The target is a putative transcriptional regulator from Desulfovibrionaceae.

Target sequence: MQSSIPTNLTHLSRQERLRIWMQRKGITFTALARELDVTPNAVSKLCHQSTMPTRRHAALLGLGVPVELLPTPCDLKTGPKPRVQQSQPE

Starting nanobody binder, numbered sequentially along the chain: QVQLVETGGGLVQAGGSLRLSCVASGGGFIIQVMGWFRQAPGKERDFVAGINIGSGSTYYQDSVKGRFTISRDNAKNTVYLQMNSLKPEDTAVYYCKAVATPPSNPDRLHFVWGRGTLVTVSS

Here is the predicted structure of the unmutated complex.
């Protein structure tokens, strides 16, 4: 039998591998959020994106999350759109 | 169960240096990561620095890179935060944090906090 069953998890996304790691370690986004004093949705959303703010990336490393399971750290701009700091488009 | 005790906080002038210590005690647990968070009045608790105990890899918040250094003395189960070039915005209560595994279930992570030590940087 060829190893066509995922003998590996190499075709799983980074996000899928993160969820498997968390399940194995018995932790949830709620637990991580509590340690960081943020909402579970905020942590979950950060971890599903391709990048995350360097401050959050470092904090999750400080909670023991493997670096290969986290988005790339990037501080281009906070929020969903670029904006001028003195005014916010609506 | 793991207990963390921080020492070394105090009052220091801007530009000065301070060294925080965090001693981990409590038999049987294997410590995976230790590090520091801080909380200033009216702000969220924020990450400062951490060290993976097995690999020795360190990681820092950008605002402290080049000024703060985290290190560990494995024989003493102690983690240090050397803080140089201190600024008034570094004023906060500094909390030690550990991520540990119990011997009965080494795949399960436990999060432990210290009680905190106050650092005040005057201008």
């Amino acid at each position: 039998m060829q190893s066509s069953i995922p003998t590996n998890l190499t075709h799983l996304s980074r996000q899928e591998r993160l969820r498997i790691w968390m399940q194995r370690k018995g932790i949830t986004f709620t637990a991580l959020a509590r340690e960081l004093d943020v909402t579970p949705n905020a942590v979950s959303k950060l971890c599903h994106q391709s990048t995350m703010p360097t401050r959050r990336h470092a904090a999750l490393l400080g909670l023991g999350v493997p670096v290969e399971l986290l988005p790339t750290p990037c501080d281009l701009k906070t929020g969903p759109k670029p904006r001028v700091q003195q005014s916010q488009p609506e | 169960q793991v207990q963390l005790v921080e020492t070394g906080g105090g009052l220091v002038q801007a530009g000065g240096s301070l060294r925080l210590s965090c001693v981990a005690s409590g038999g049987g647990f294997i410590i995976q990561v230790m590090g520091w968070f801080r909380q200033a009045p009216g702000k969220e608790r924020d990450f400062v620095a951490g060290i993976n105990i097995g690999s020795g890899s360190t990681y820092y918040q950008d605002s402290v890179k080049g000024r703060f250094t985290i290190s560990r003395d494995n024989a003493k189960n102690t983690v240090y935060l050397q803080m140089n070039s201190l600024k008034p915005e570094d004023t906060a209560v500094y909390y030690c944090k550990a991520v540990a595994t119990p011997p009965s279930n080494p795949d399960r992570l436990h999060f432990v906090w210290g009680r905190g030590t106050l650092v005040t940087v005057s201008s």

Every structure and outcome here is a computed view of the interface, and none comes from a laboratory measurement.

Problem: What consequence do G54V, D107E and L109F together have for predicted binding to the target?

Solution: Predicted binding becomes stronger, and this mutant becomes the running best. In the binder's CDR3, Phe109 keeps leucine's contacts with target Trp21 and Lys25, including a backbone hydrogen bond to Lys25, and trades Ile27 for Gly64. Its broad ring may suit the tryptophan and the lysine's hydrocarbon stem. Binder position 107 still only grazes target Arg24 and Lys25, and position 54 in CDR2 still has no lasting contact. Binder Gln39 gains a hydrogen bond to target Asp37. No single change can take the credit.

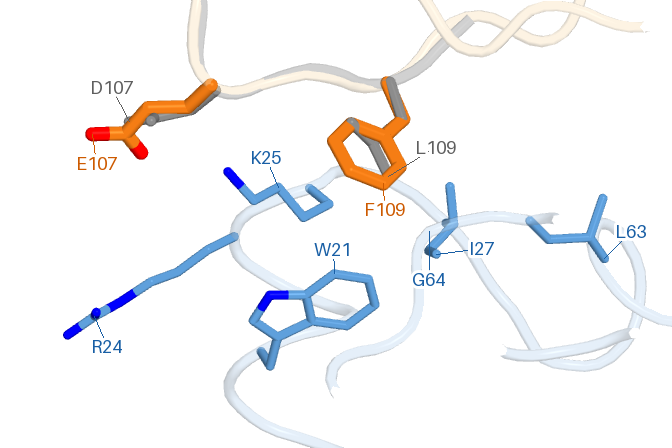
L109F and D107E near target Trp21, Arg24 and Lys25, with old side chains gray, new ones orange and target residues blue. Each close-up shows one of several predicted models, with close polar atoms joined by dashes; the discussion ignores those that don't recur across predictions.

Problem: What happens to modelled binding if we go with F111I?

Solution: It gets much weaker, so the running best stays. Binder Phe111, in CDR3, rests against target Ile27, Glu35 and Leu63, whereas the mutant cannot be placed on the target with confidence. Isoleucine is also hydrophobic, but its smaller, branched shape probably cannot fill the space of a flat ring.

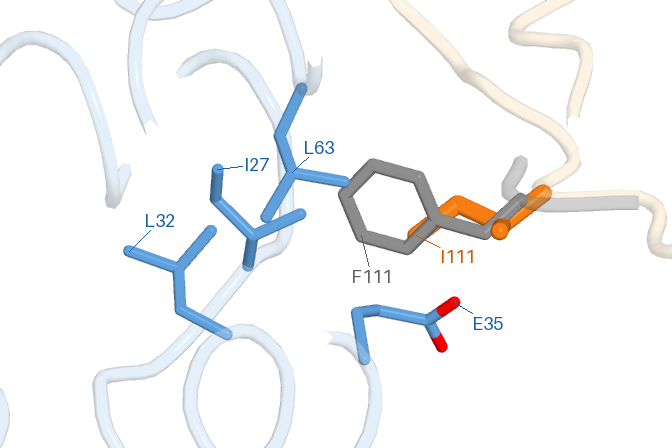
F111I laid onto the earlier design's pose, beside target Ile27, Leu32, Glu35 and Leu63.

Problem: In terms of predicted binding, is the mutant with Y59D, K97H and F111I an improvement or a regression over the running best?

Solution: A large regression, with no reliable bound arrangement, and it is dropped. In the running best, binder Tyr59 in CDR2 leans on target Leu61, while binder Lys97 in CDR3 forms a salt bridge with target Glu35 and touches Leu63. Aspartate is a poor partner for leucine, and histidine is shorter than lysine and mostly uncharged. However, F111I is very damaging alone, so the cost of the other changes is unknown.

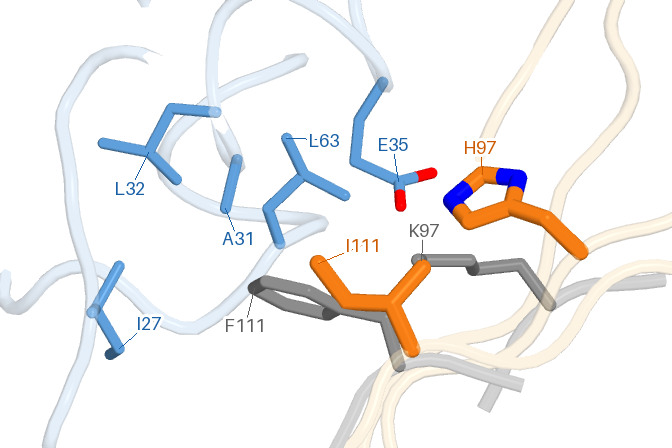
F111I and K97H with target Ile27, Glu35 and Leu63.

Problem: What consequence does V99L have for predicted binding?

Solution: Predicted binding becomes far weaker, and valine stays. Binder Val99, in CDR3, sits against target Leu63, but with leucine no dependable complex emerges. The chemistry is nearly the same, which suggests that there is no room for a longer side chain.

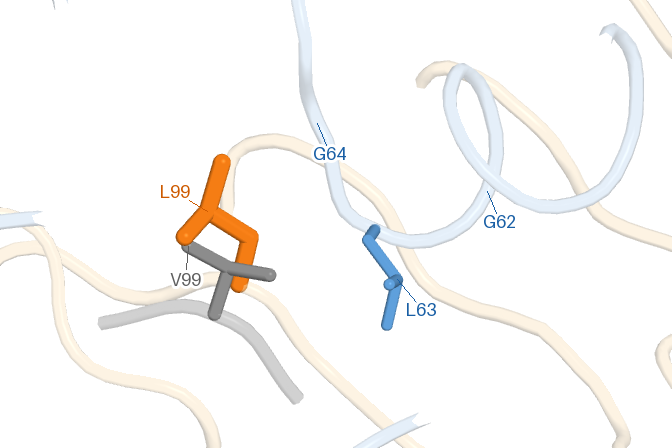
V99L beside target Gly62, Leu63 and Gly64.

Problem: What happens to modelled binding if we go with K97S and F111W?

Solution: It falls sharply, and neither change is kept. The mutant's position on the target is uncertain. Serine cannot reproduce the salt bridge from binder Lys97 to target Glu35, and tryptophan may be too bulky for the spot Phe111 occupies by target Ile27 and Leu63. Either or both could be responsible.

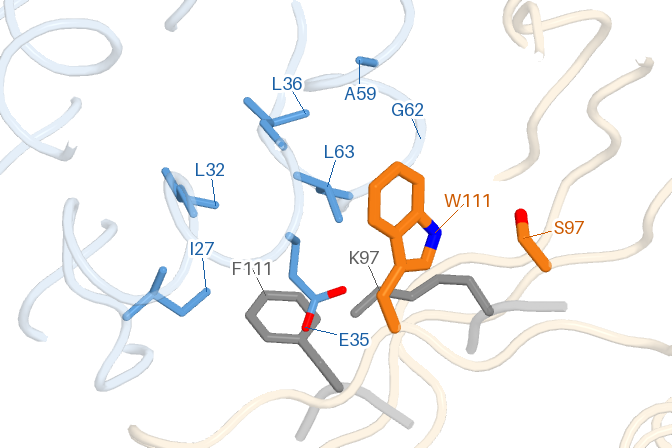
F111W and K97S with target Ile27, Leu32, Glu35, Leu36 and Leu63.

Problem: In terms of predicted binding, is F109Q an improvement or a regression over the running best?

Solution: A regression, so Phe109 stays. Binder Gln109 still touches target Lys25 and keeps the backbone hydrogen bond to it, but leaves Trp21 and Gly64 for Ile27. Binder Lys97 also slips off target Leu63. A flexible, polar side chain probably covers the tryptophan less well than an aromatic ring does.

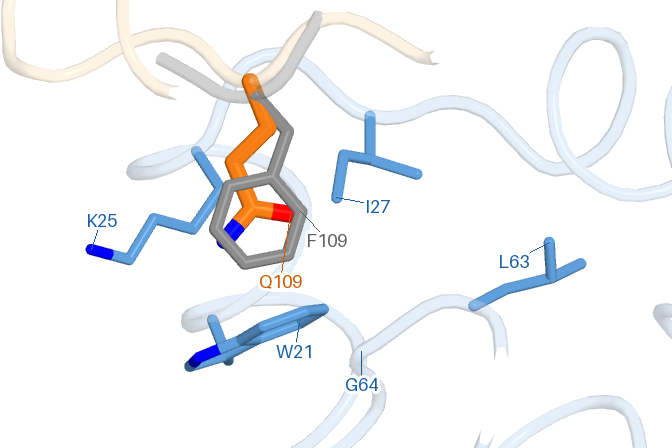
F109Q near target Trp21, Lys25, Ile27 and Gly64.

Problem: What consequence does I31L have for predicted binding?

Solution: Predicted binding becomes stronger, and this mutant is the new running best. Binder position 31, in CDR1, makes no consistent contact with the target as either residue. Elsewhere, binder Gln39 loses its hydrogen bond to target Asp37, and binder Lys97 loses touch with target Leu63, so neither contact seems essential. The contacts do not explain the gain, though an effect on loop shape is possible.

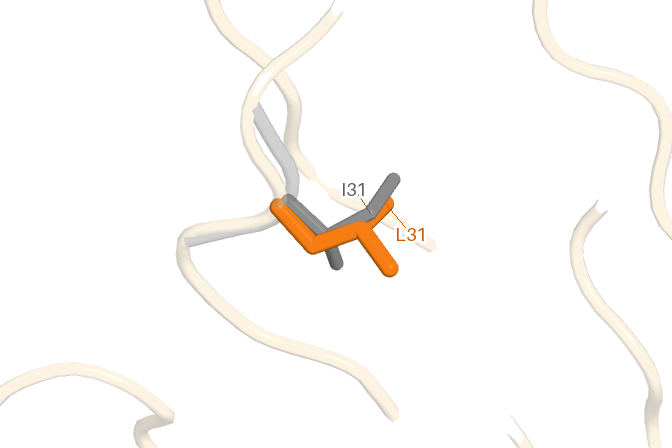
I31L, with no target residue close enough to be drawn.

Problem: What happens to modelled binding if we go with F111Y?

Solution: It gets much weaker, and the change is discarded. Tyrosine adds only a hydroxyl to the binder ring that meets target Ile27, Glu35 and Leu63, yet the mutant has no trustworthy placement. The site probably lacks either room for that group or a hydrogen-bonding partner for it.

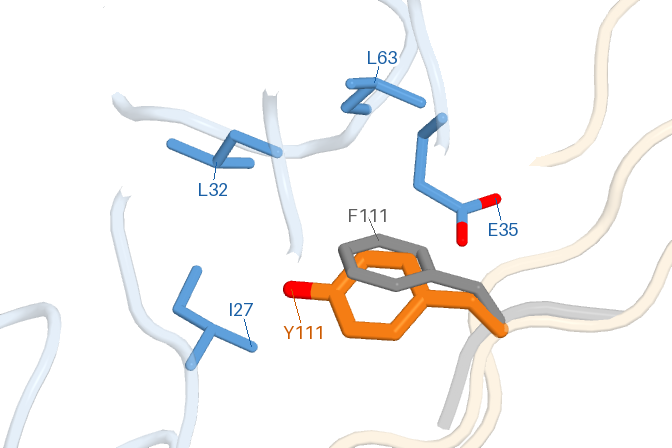
F111Y laid onto the earlier design's pose, beside target Ile27, Leu32, Glu35 and Leu63.

Problem: In terms of predicted binding, is the mutant with Y59N, E107T and F111W an improvement or a regression over the running best?

Solution: A large regression, and the running best stands. Binder Trp111 keeps phenylalanine's partners, adds target Ala31 and Leu32, and forms a hydrogen bond to the backbone of Leu63. Binder Asn59 stays against target Leu61 and gains a hydrogen bond to the Ala58 backbone. Binder Thr107, like glutamate, only brushes target Arg24 and Lys25, while binder Lys97 regains target Leu63. These added contacts do not explain the loss. The larger ring may strain the fit, or the negative charge at 107 may be missed, but the changes cannot be separated.

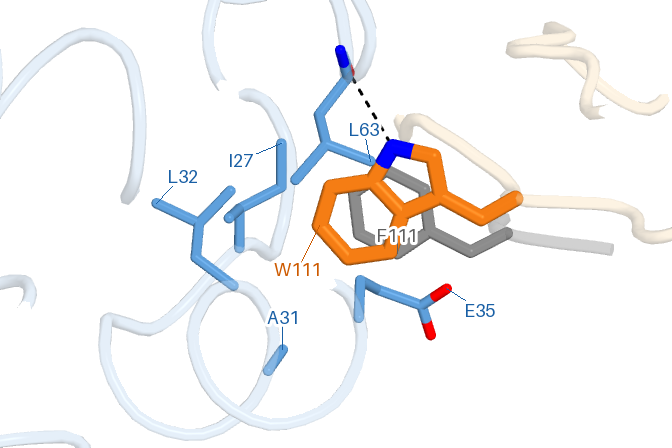
F111W among target Ile27, Ala31, Leu32, Glu35 and Leu63.

Problem: What consequence does F109S have for predicted binding?

Solution: Predicted binding becomes far weaker, so the change is not kept. Binder Ser109 retains the backbone hydrogen bond to target Lys25 and touches Ile27, but loses the ring's packing against Trp21, Lys25 and Gly64. Glutamine, which still lies along Lys25, costs less. This suggests that the backbone bond is not enough and that the side chain needs to cover this surface.

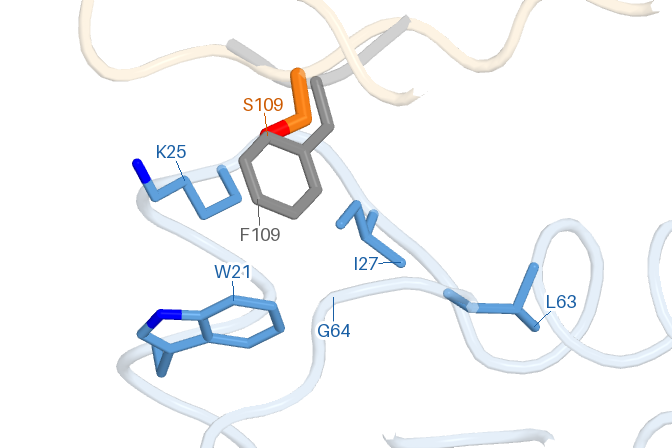
F109S near target Trp21, Lys25, Ile27 and Gly64.

Problem: What happens to modelled binding if we go with Y59V and F109I?

Solution: It gets weaker, and both changes are dropped. Binder Val59 keeps target Leu61 and adds Ala58. Binder Ile109 holds on to target Trp21, Lys25 and the backbone hydrogen bond, but exchanges Gly64 for Ile27, matching the contacts of the original leucine. Both changes replace a ring with a smaller hydrophobic group, and either could account for the loss.

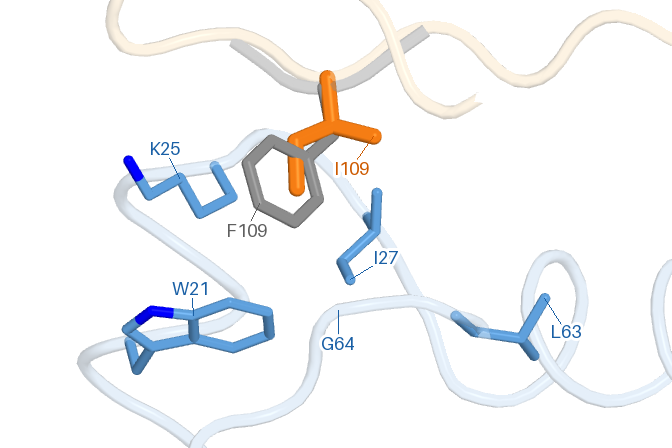
F109I near target Trp21, Lys25, Ile27 and Gly64.

Problem: In terms of predicted binding, is the mutant with V33I and A100V an improvement or a regression over the running best?

Solution: An improvement, and it takes over as the running best. Binder Val33, in CDR1, lightly touches target Gly62 and Gly64, and the longer isoleucine also just reaches Leu63. Binder position 100, in CDR3, has no persistent target contact before or after. A little more hydrophobic bulk near Leu63 may help, or Val100 may steady its loop, but neither change is tested alone.

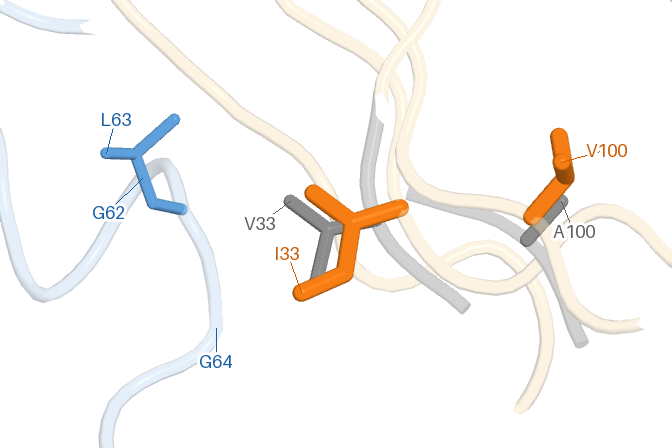
V33I and A100V with target Gly62, Leu63 and Gly64.

Problem: What consequence do Y59F and R108T have for predicted binding?

Solution: Predicted binding becomes weaker, and the running best is unchanged. Binder Phe59 leans on target Leu61 as tyrosine does. In CDR3, binder Thr108 only skims target Lys25, just as arginine does. The mutant gives up a hydroxyl and a long, charged side chain, but the contacts do not show which matters.

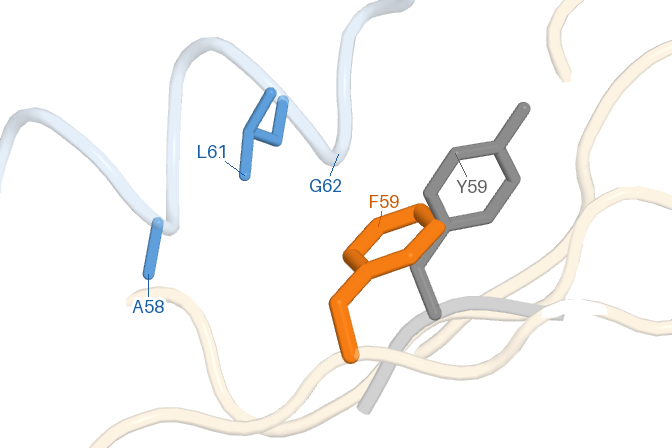
Y59F beside target Ala58, Leu61 and Gly62.

Problem: What happens to modelled binding if we go with R108S?

Solution: It gets much weaker, so Arg108 stays. Either residue makes only slight contact with target Lys25, while elsewhere binder Glu44 loses a salt bridge to target Arg55. The local contacts do not explain so large a drop. Arginine may support the loop that presents Phe109 and Phe111, which would also fit the decline in the mutant carrying R108T.

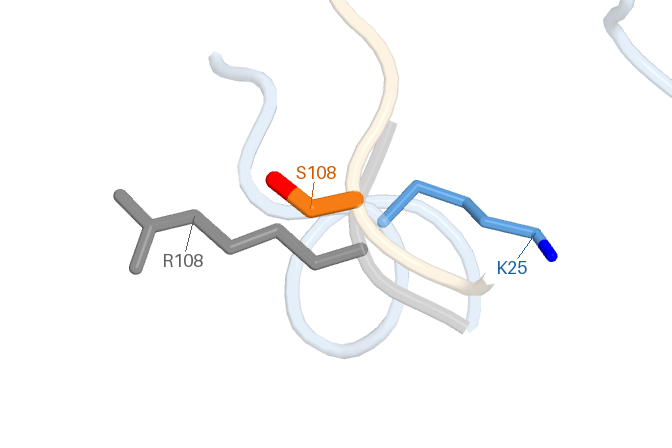
R108S beside target Lys25.

Problem: In terms of predicted binding, is F111H an improvement or a regression over the running best?

Solution: A large regression, and it is set aside. No convincing complex is modelled. Histidine keeps a flat ring, but a smaller, more polar one, which probably suits target Ile27 and Leu63 less well than binder Phe111 does.

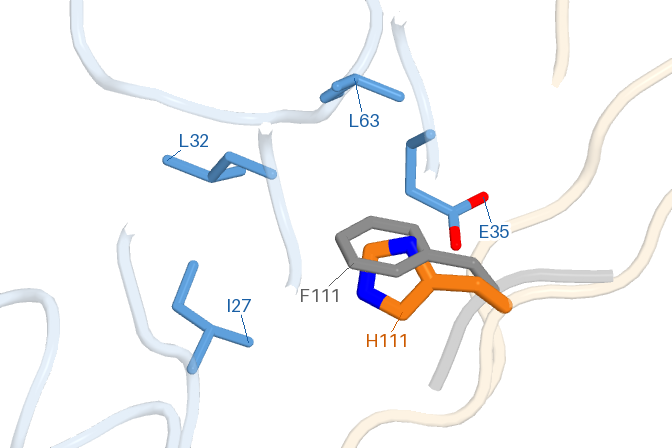
F111H laid onto the earlier design's pose, beside target Ile27, Leu32, Glu35 and Leu63.

Problem: What consequence does F111N have for predicted binding?

Solution: Predicted binding becomes far weaker, and phenylalanine stays. The mutant finds no well-defined seat on the target. A short, polar amide on the binder would be expected to leave target Ile27 and Leu63 poorly covered, even with Glu35 nearby as a possible partner.

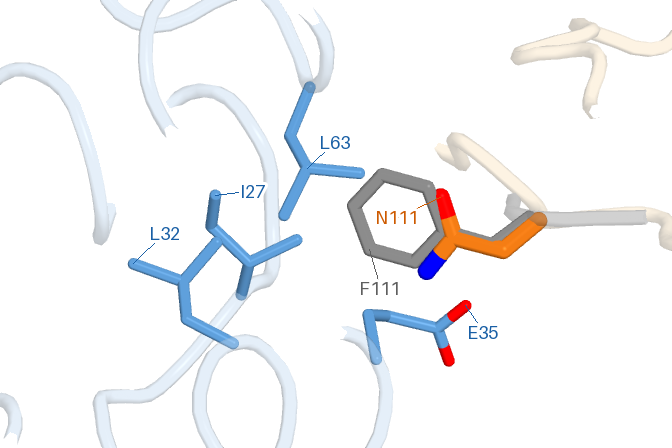
F111N laid onto the earlier design's pose, beside target Ile27, Leu32, Glu35 and Leu63.

Problem: What happens to modelled binding if we go with F111L?

Solution: It drops steeply, and the running best holds. Again the bound arrangement is uncertain. Leucine preserves the hydrophobic character of binder Phe111 without its flat shape. Taken with the other replacements, this suggests that the site by target Ile27, Glu35 and Leu63 selects for size, shape and low polarity together.

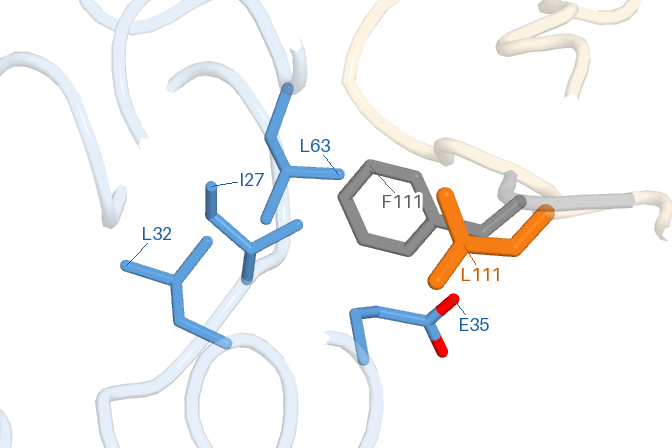
F111L laid onto the earlier design's pose, beside target Ile27, Leu32, Glu35 and Leu63.

The best design overall carries I31L, V33I, G54V, A100V, D107E and L109F. It is predicted to bind far better than the starting design, with moderate confidence in the modelled interface.

Final sequence: QVQLVETGGGLVQAGGSLRLSCVASGGGFILQIMGWFRQAPGKERDFVAGINIVSGSTYYQDSVKGRFTISRDNAKNTVYLQMNSLKPEDTAVYYCKAVVTPPSNPERFHFVWGRGTLVTVSS

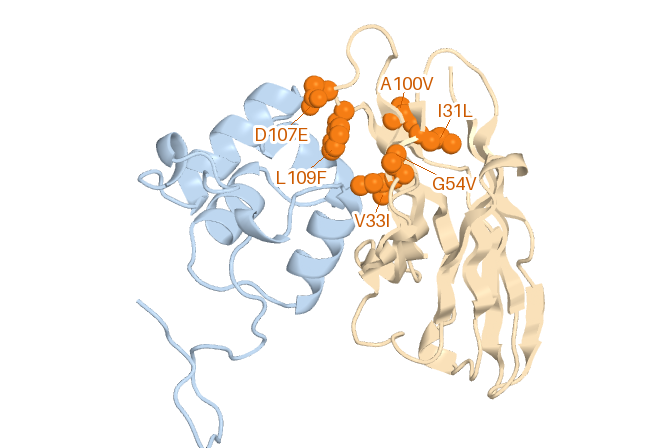
The whole final complex, with the target pale blue, the binder pale orange and side chains that differ from the start as orange spheres.

The predictions favor a closely fitted hydrophobic core around target Leu63, built from binder Phe111, Val99 and framework Phe37. Position 111 wants phenylalanine, and position 99 prefers valine to leucine. At 109 they favor a large hydrophobic side chain, with phenylalanine in the best design, lying against target Trp21 and Lys25 alongside the backbone hydrogen bond. Binder Phe47 and Tyr59 extend the nonpolar contact across the target helix bearing Ala58, Ala59, Leu61 and Gly62.

Around this core, the best model pairs opposite charges: binder Lys97 with target Glu35, binder Glu107 with target Arg24, and binder Glu44 with target Arg55 and Arg56. Binder Trp113 also forms a hydrogen bond to Glu35. None of these is tested in isolation. The predictions also favor Arg108 and Leu31, despite little or no target contact.

They argue against replacing Phe111 even with a close relative, lengthening Val99, putting a small or polar residue at 109, shortening Arg108, and assuming that more contacts make a better design.